# Side-chain changes in a nanobody against a bacterial anti-sigma factor antagonist

How does a binder cover a surface where greasy and charged groups lie side by side? This site on a bacterial anti-sigma factor antagonist mixes leucines and isoleucines with arginines, carboxylates and exposed backbone. Burying the nonpolar groups is favorable, but each polar group that loses its water needs a new partner.

Target sequence: MELKIEKTDDVVVVTPVIEALDASNSKEFKSDISPVLMENKKVLFDMSNVKFVDSSGCGTLLSCLRQLNSEEGDLKLMGVQKAVQTLFELVRMHRIIEIFDSREEALDSFKA

Starting nanobody: EVQLVESGGGLVKPGGSLRLSCAASGRTSDIITMAWFRQAPGKEREFVSAIAEFRPPKYADSVKGRFTISRDNAKNSLYLQMNSLRAEDTAVYYCAASEYSFGRPRASDFDYWGQGTLVTVSS

Here is the predicted structure of the unmutated complex.
Amino acid sequence: MELKIEKTDDVVVVTPVIEALDASNSKEFKSDISPVLMENKKVLFDMSNVKFVDSSGCGTLLSCLRQLNSEEGDLKLMGVQKAVQTLFELVRMHRIIEIFDSREEALDSFKA
Amino acid sequence: EVQLVESGGGLVKPGGSLRLSCAASGRTSDIITMAWFRQAPGKEREFVSAIAEFRPPKYADSVKGRFTISRDNAKNSLYLQMNSLRAEDTAVYYCAASEYSFGRPRASDFDYWGQGTLVTVSS
Repeated sequence: MELKIEKTDDVVVVTPVIEALDASNSKEFKSDISPVLMENKKVLFDMSNVKFVDSSGCGTLLSCLRQLNSEEGDLKLMGVQKAVQTLFELVRMHRIIEIFDSREEALDSFKA
Repeated sequence: EVQLVESGGGLVKPGGSLRLSCAASGRTSDIITMAWFRQAPGKEREFVSAIAEFRPPKYADSVKGRFTISRDNAKNSLYLQMNSLRAEDTAVYYCAASEYSFGRPRASDFDYWGQGTLVTVSS
């Protein structure tokens, strides 16, 4: 799948060019993102294109967090749309992974 | 509302050990992160250790290898096993809790605090 990848101040910003993260593509997403997670400790997902996430998508995001945490890195999210935020609140994802409204706030959170 | 009560502080010689406990009560089911902070006289409160759901335990560099954090969800309790204590570990130790988890926990991230327990490491 298409992933737009950009690096700013040792933070890698990944923008998935997908409208859904669900059971149909979560394995492909994890496979495509794994090299980025292995090479970088500070990773920010820009979810602004994603309109839908299901439980498989949530599980994949937790798997990414766990992989980064195993190497003392972290995963943060930005650009989460309202419909996706509602699902995240139902399953308490927003309490587990840090979510920001703006790129600037997200990048600043990795500093100091 | 969550209430936190620390215990287990005291006077100990360098090289000794103490185990701190923190009992949580109230709406404890919403707590994602529990942590220990400490404040030495004349200094700012500093992070010691944290434990959160879905994250590995974290430790300040100054305590790694000597301190171990653990949580017993059935007893709503947080523990800090402190080994190989040093004079610079002398401080008031505070239990803290949050409904959120953090990659780099700071004191401002926590809404619930205990009253603190004094640990003195002296010859």

All structures and changes in binding described here are computed rather than measured. Residues are numbered sequentially along each chain, without an antibody numbering scheme. Each variant is compared with the parent sequence, meaning the best design up to that point.

## Arg55→Ser

The Arg55→Ser change seems to hurt predicted binding. In the parent sequence, Arg55 of the binder's CDR2 loop forms a salt bridge with target Asp74 and a hydrogen bond to the backbone of target Ile96. With serine, no reliable arrangement of the complex emerges. A short, neutral side chain probably cannot span those partners, and Arg55 stays.

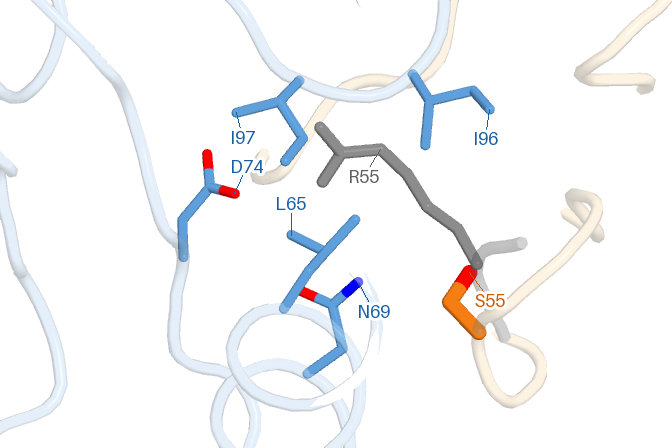
Arg55→Ser, with the old side chain gray, the new one orange, and target Leu65, Asn69, Asp74, Ile96 and Ile97 blue. In every panel, a dashed line is a polar contact in that particular model; the discussion ignores those that don't recur across predictions.

## Ser101→Glu

Ser101→Glu yields a binder predicted to hold the target more loosely. Ser101, in CDR3, pairs its backbone with that of target Arg95 and also hydrogen-bonds to the main chain of Arg95 and Ile96. The glutamate variant cannot be placed on the target with confidence. Such a close approach may leave little room for a longer, charged side chain, so serine is kept.

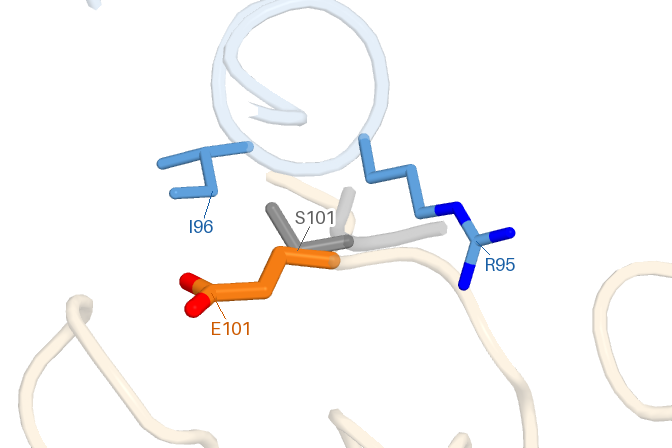
Ser101→Glu beside target Arg95 and Ile96.

## Ile32→Leu

According to the prediction, the Ile32→Leu variant binds the target better than the parent sequence. Ile32, in CDR1, rests against target Arg95, whereas leucine only grazes Arg92, Arg95 and Ile96. Elsewhere, binder Arg55 gains a hydrogen bond to target Asn69, and binder Phe102 settles against target His94 and Arg95. Binder Ser101 loses its additional bonds to the Arg95 and Ile96 backbone, and binder Gly103 loses its backbone bond to target Glu98.

Moving the side chain's branch point outward may let the neighboring loops seat differently. Leu32 is carried forward.

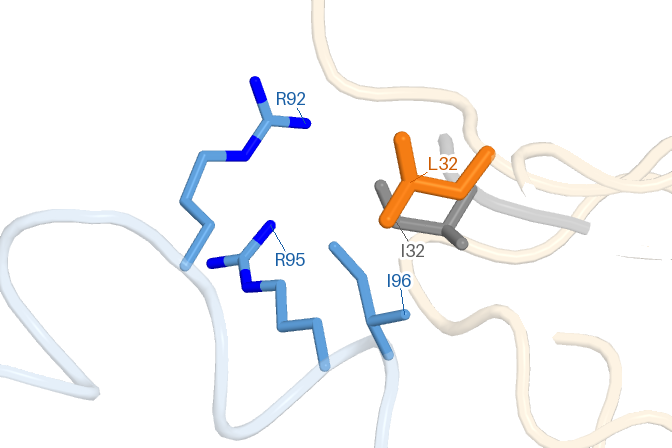
Ile32→Leu with target Arg92, Arg95 and Ile96.

## Phe102→Met

For the Phe102→Met variant, the modelled interface is far weaker. Phe102, in CDR3, lies along the target stretch from His94 to Glu98, and with methionine the prediction finds no dependable fit. Methionine is hydrophobic but flexible, and it probably cannot stand in for the broad, rigid face of a ring. The parent sequence keeps Phe102.

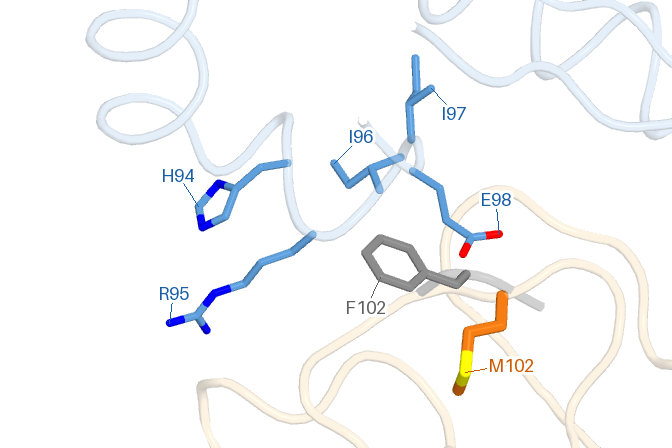
Phe102→Met alongside target His94 through Glu98.

## Arg55→Glu

Introducing Arg55→Glu is expected to lower binding sharply. The binder's arginine now links target Asn69, Asp74 and the Ile96 backbone, while the glutamate variant has no well-defined bound position. A carboxylate would face the like charge of Asp74 and could not donate arginine's hydrogen bonds. Together with the serine result, this suggests a need for a long, positive donor, and Arg55 remains.

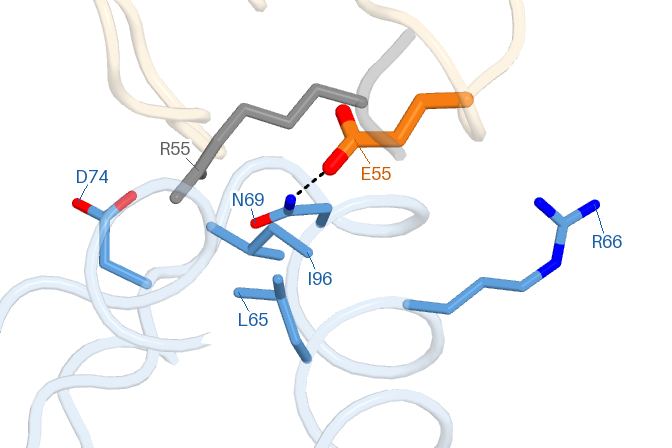
Arg55→Glu among target Leu65, Arg66, Asn69, Asp74 and Ile96.

## Phe102→Leu

The Phe102→Leu change appears to hurt badly in the prediction. The ring's contacts with target His94 through Glu98 give way to a complex too uncertain to interpret. Leucine, like methionine, is greasy without being flat, so hydrophobicity alone seems insufficient here. The change is dropped.

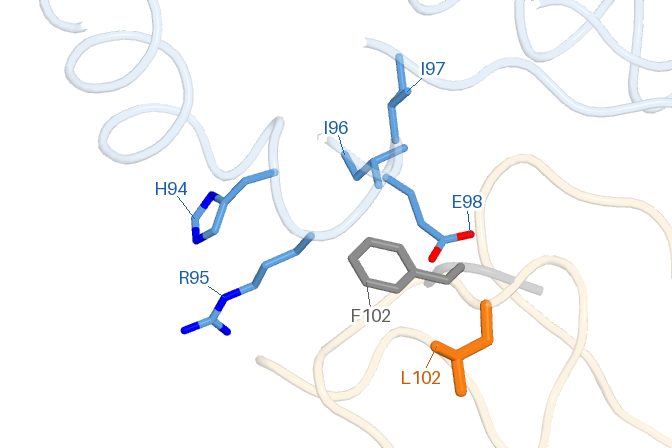
Phe102→Leu with the target stretch from His94 to Glu98.

## Leu32→Asp

Leu32→Asp, applied to this binder, yields a much looser predicted complex. Leu32 makes only light contact with target Arg92, Arg95 and Ile96, and the aspartate variant finds no convincing placement. Nearby arginines might seem to invite an acid, but a short carboxylate can pay more to shed water than it recovers from a poorly aligned ion pair. That is one plausible reason why isoleucine and leucine fare better. Leu32 stays.

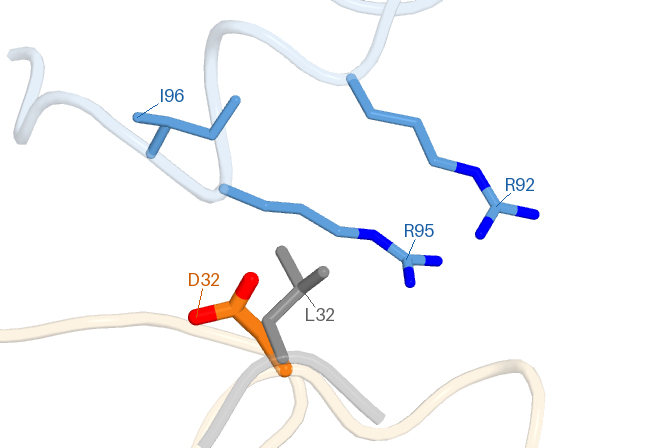
Leu32→Asp near target Arg92, Arg95 and Ile96.

## Pro57→Ile

The prediction has the Pro57→Ile variant binding far better than the parent sequence. Neither residue at this CDR2 position keeps a consistent contact with the target. Elsewhere, binder Arg104 comes near the like charge of target Lys76, and binder Phe102 loses its packing against target His94.

These shifts do not explain the gain. Proline restricts backbone angles, so replacing it may help CDR2 present its contacting residues, although that is conjecture. Ile57 joins Leu32 in the parent sequence.

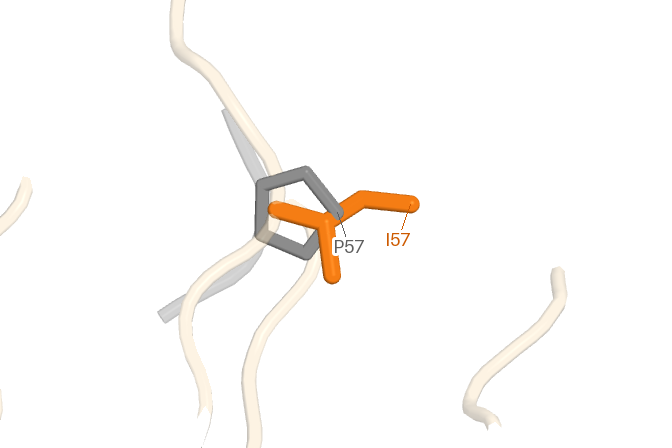
Pro57→Ile, with no target residue close enough to draw.

## Pro56→Thr

For the Pro56→Thr variant, computed binding is far worse. Pro56, in CDR2, sits against target Asn69, and threonine keeps that contact while adding a backbone hydrogen bond to it. Binder Phe54 also gains contact with target Arg66. However, binder Arg55 trades its hydrogen bond to Asn69 for simple packing, and binder Phe102 loses contact with target Arg95 and Ile96.

This proline may hold the loop in a shape that the wider interface depends on, which would outweigh a new local bond. Pro56 is retained.

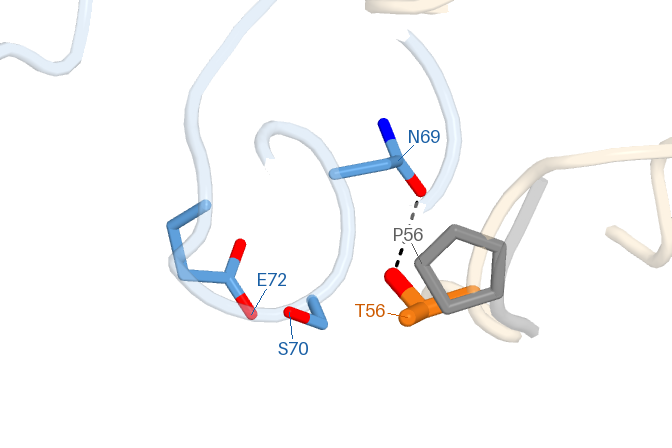
Pro56→Thr beside target Asn69, Ser70 and Glu72.

## Arg104→Tyr

Introducing Arg104→Tyr is predicted to reduce binding greatly. Arg104, in CDR3, forms a salt bridge with target Glu98 while lying close to target Lys76. With tyrosine, the binder's position becomes uncertain. A neutral ring removes both the repulsion and the attraction, and the result suggests that the attraction matters more. Arg104 stays.

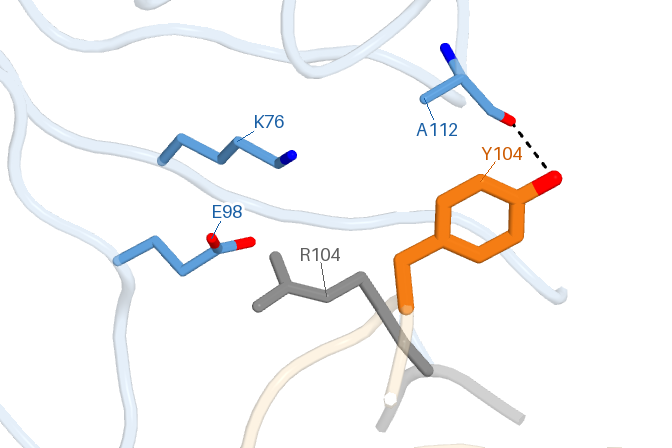
Arg104→Tyr with target Lys76, Glu98 and Ala112.

## Pro105→Thr

The Pro105→Thr change seems to help modelled binding. This CDR3 position has no lasting contact with the target before or after, but binder Phe102 regains its packing against target His94. A less constrained backbone may allow the nearby ring to lie more fully on the surface. Thr105 is carried forward with Leu32 and Ile57.

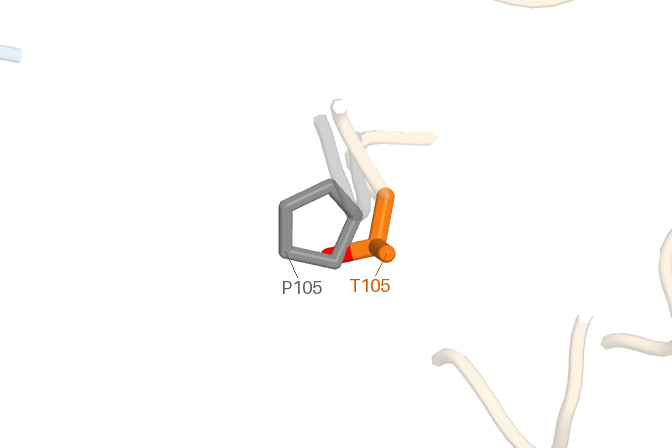
Pro105→Thr, with no target residue within drawing range.

## Ser29→Arg

Ser29→Arg yields a binder predicted to be roughly equivalent to the parent sequence. Ser29, in CDR1, hydrogen-bonds through its backbone to target Arg92. Arginine preserves that bond while bringing a positive charge close to Arg92. Its flexible side chain may stay wet enough for water to soften the repulsion. With no clear gain, serine is kept.

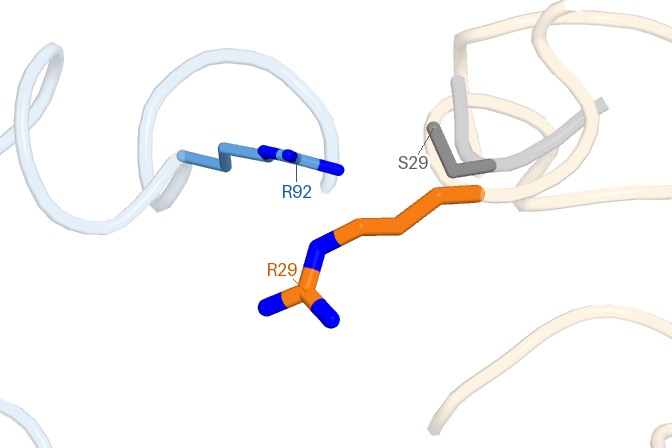
Ser29→Arg next to target Arg92.

## Phe102→Tyr

According to the prediction, the Phe102→Tyr variant binds about as well as the parent sequence. Tyrosine covers the same target residues, His94 through Glu98, and adds a hydrogen bond to the His94 backbone. Set against methionine and leucine, this points to the aromatic ring as the useful feature. The extra bond may only repay the cost of taking a hydroxyl out of water, and Phe102 remains.

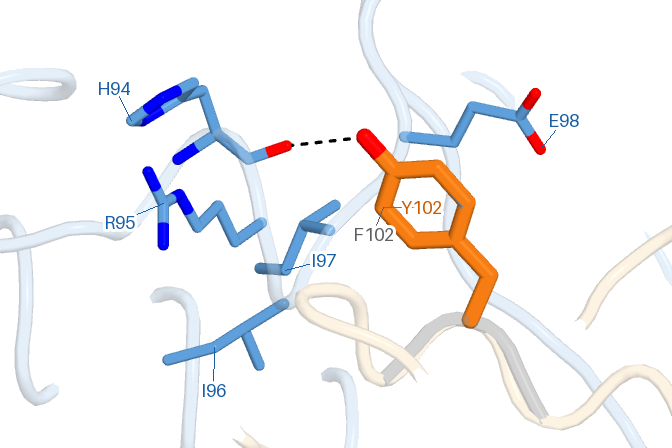
Phe102→Tyr against target His94 through Glu98.

## Phe102→Gly

For the Phe102→Gly variant, the predicted interface is much poorer. Where the ring covers target His94 through Glu98, glycine merely brushes Asp74, Arg95 and Glu98. Binder Glu99 gains packing against target Arg95, evidently too little to compensate. Removing the side chain probably leaves a gap and loosens the loop as well, and the variant is set aside.

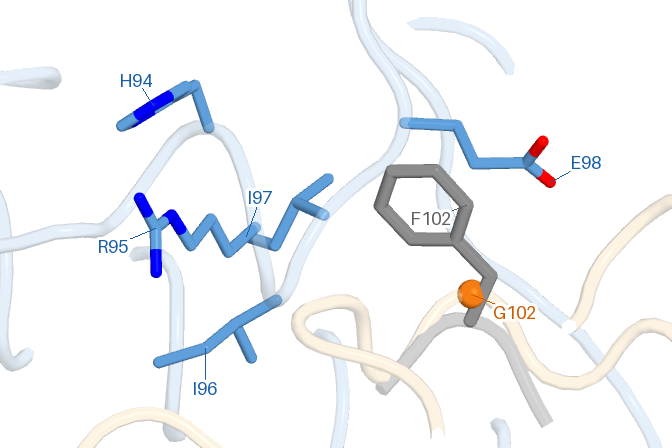
Phe102→Gly with target His94, Arg95, Ile96, Ile97 and Glu98.

## Phe102→Ser

Introducing Phe102→Ser lowers computed binding by a large margin. Of the ring's target partners, serine retains only Glu98, and binder Arg55 also loses its packing against target Leu65. A small polar group cannot supply the ring's surface, and the effect appears to reach CDR2. The parent sequence is unchanged.

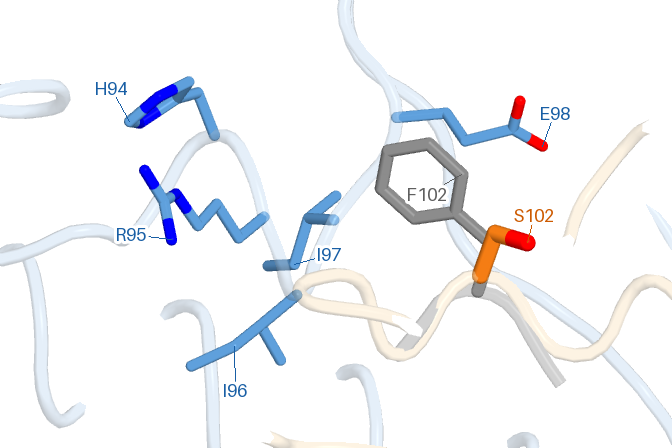
Phe102→Ser beside target residues His94 to Glu98.

## Ser29→Pro

The Ser29→Pro change seems to do little to predicted binding. The backbone hydrogen bond to target Arg92 survives. Proline has no amide hydrogen to donate, so this fits a bond accepted by the binder's carbonyl oxygen, with no need for serine's hydroxyl. Ser29 stays.

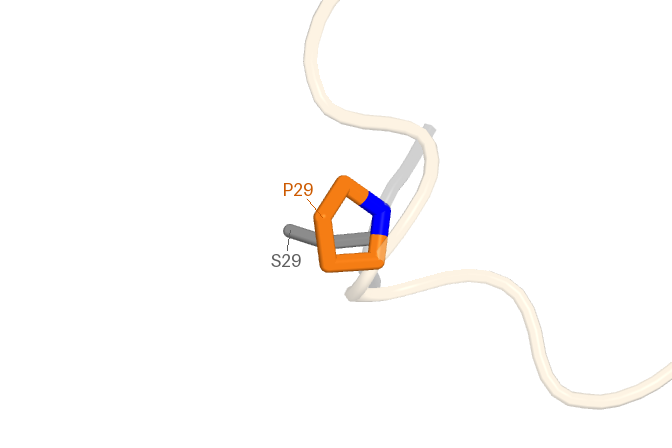
Ser29→Pro, with no target residue near enough to show.

## Phe54→Tyr

Phe54→Tyr yields a binder whose expected affinity is close to that of the parent sequence. Either ring at this CDR2 position rests on target Leu62 and Ile96, a nonpolar patch formed by helical residues. The added hydroxyl finds no hydrogen-bond partner on the target and apparently does not disturb the packing. Phe54 is kept.

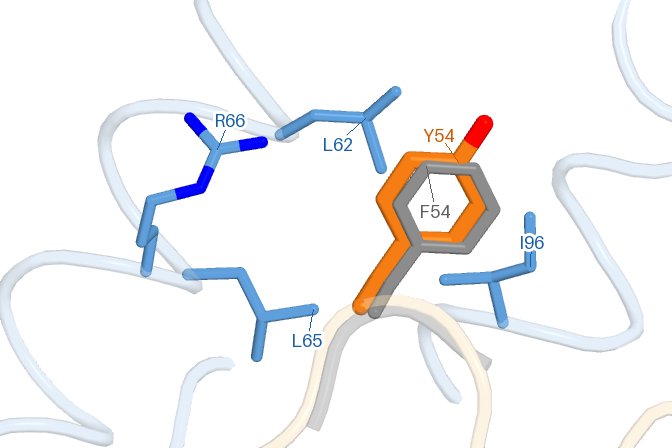
Phe54→Tyr among target Leu62, Leu65, Arg66 and Ile96.

## Glu99→Asp

In the prediction, the Glu99→Asp variant binds much as the parent sequence does. Glu99, in CDR3, forms a salt bridge with target Arg95, which aspartate, shorter by one methylene, scarcely reaches. Meanwhile binder Asp30, in CDR1, gains its own salt bridge to Arg95. One acid may be covering for the other, and Glu99 remains.

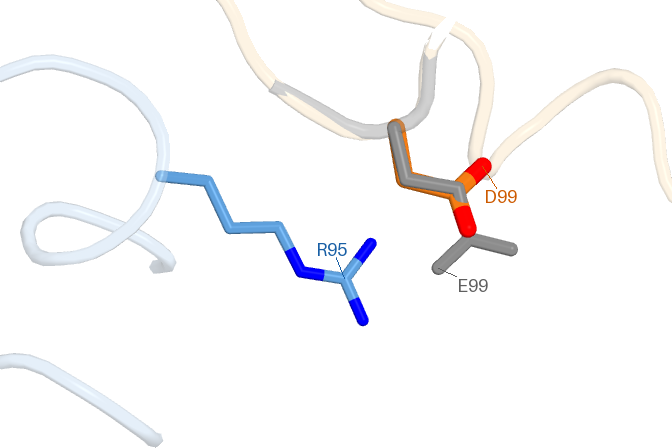
Glu99→Asp near target Arg95.

## Ser29→Ile

For the Ser29→Ile variant, modelled binding is worse. The backbone bond to target Arg92 disappears, and isoleucine makes no persistent contact in its place. Binder Ile31 gains packing against Arg92, but binder Leu32 leaves target Arg95 and binder Arg27 approaches that residue's like charge.

Since arginine and proline are both tolerated here, neither size alone nor loss of the hydroxyl explains the result. Isoleucine's branching next to the backbone may reshape CDR1. The change is not kept.

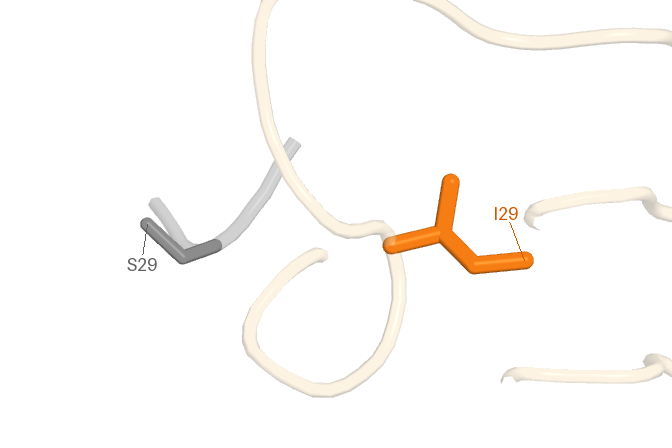
Ser29→Ile, with the old binder laid onto the new pose and no target residue close enough to draw.

## The resulting design

The best design overall carries Ile32→Leu, Pro57→Ile and Pro105→Thr. It is predicted to bind far better than the starting nanobody, and its interface is modelled with confidence.

Final sequence: EVQLVESGGGLVKPGGSLRLSCAASGRTSDILTMAWFRQAPGKEREFVSAIAEFRPIKYADSVKGRFTISRDNAKNSLYLQMNSLRAEDTAVYYCAASEYSFGRTRASDFDYWGQGTLVTVSS

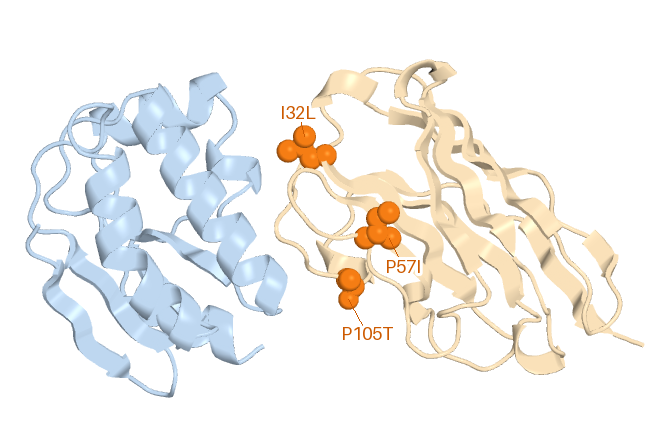
The whole final complex, with the target pale blue, the binder pale orange and the side chains that differ from the start as orange spheres.

## What this target wants from a binder

The predictions favor an aromatic ring, phenylalanine or tyrosine, at binder position 102 to cover target His94 through Glu98. They also favor arginine at 55, reaching target Leu65, Asn69, Asp74 and the Ile96 backbone, and arginine at 104, opposite target Glu98. Around target Arg95, the preferred binder has leucine at 32, a small serine at 101 and an acid within reach. Either phenylalanine or tyrosine serves at 54.

Loop shape also appears to matter, with proline favored at binder position 56 but isoleucine at 57 and threonine at 105. The predictions argue against aliphatic or small residues at 102, replacing Arg55 or Arg104, acids at 32, 55 or 101, and isoleucine at the otherwise tolerant position 29. They give no automatic reward for an extra hydrogen bond, so each new contact is best judged alongside what happens across the rest of the interface.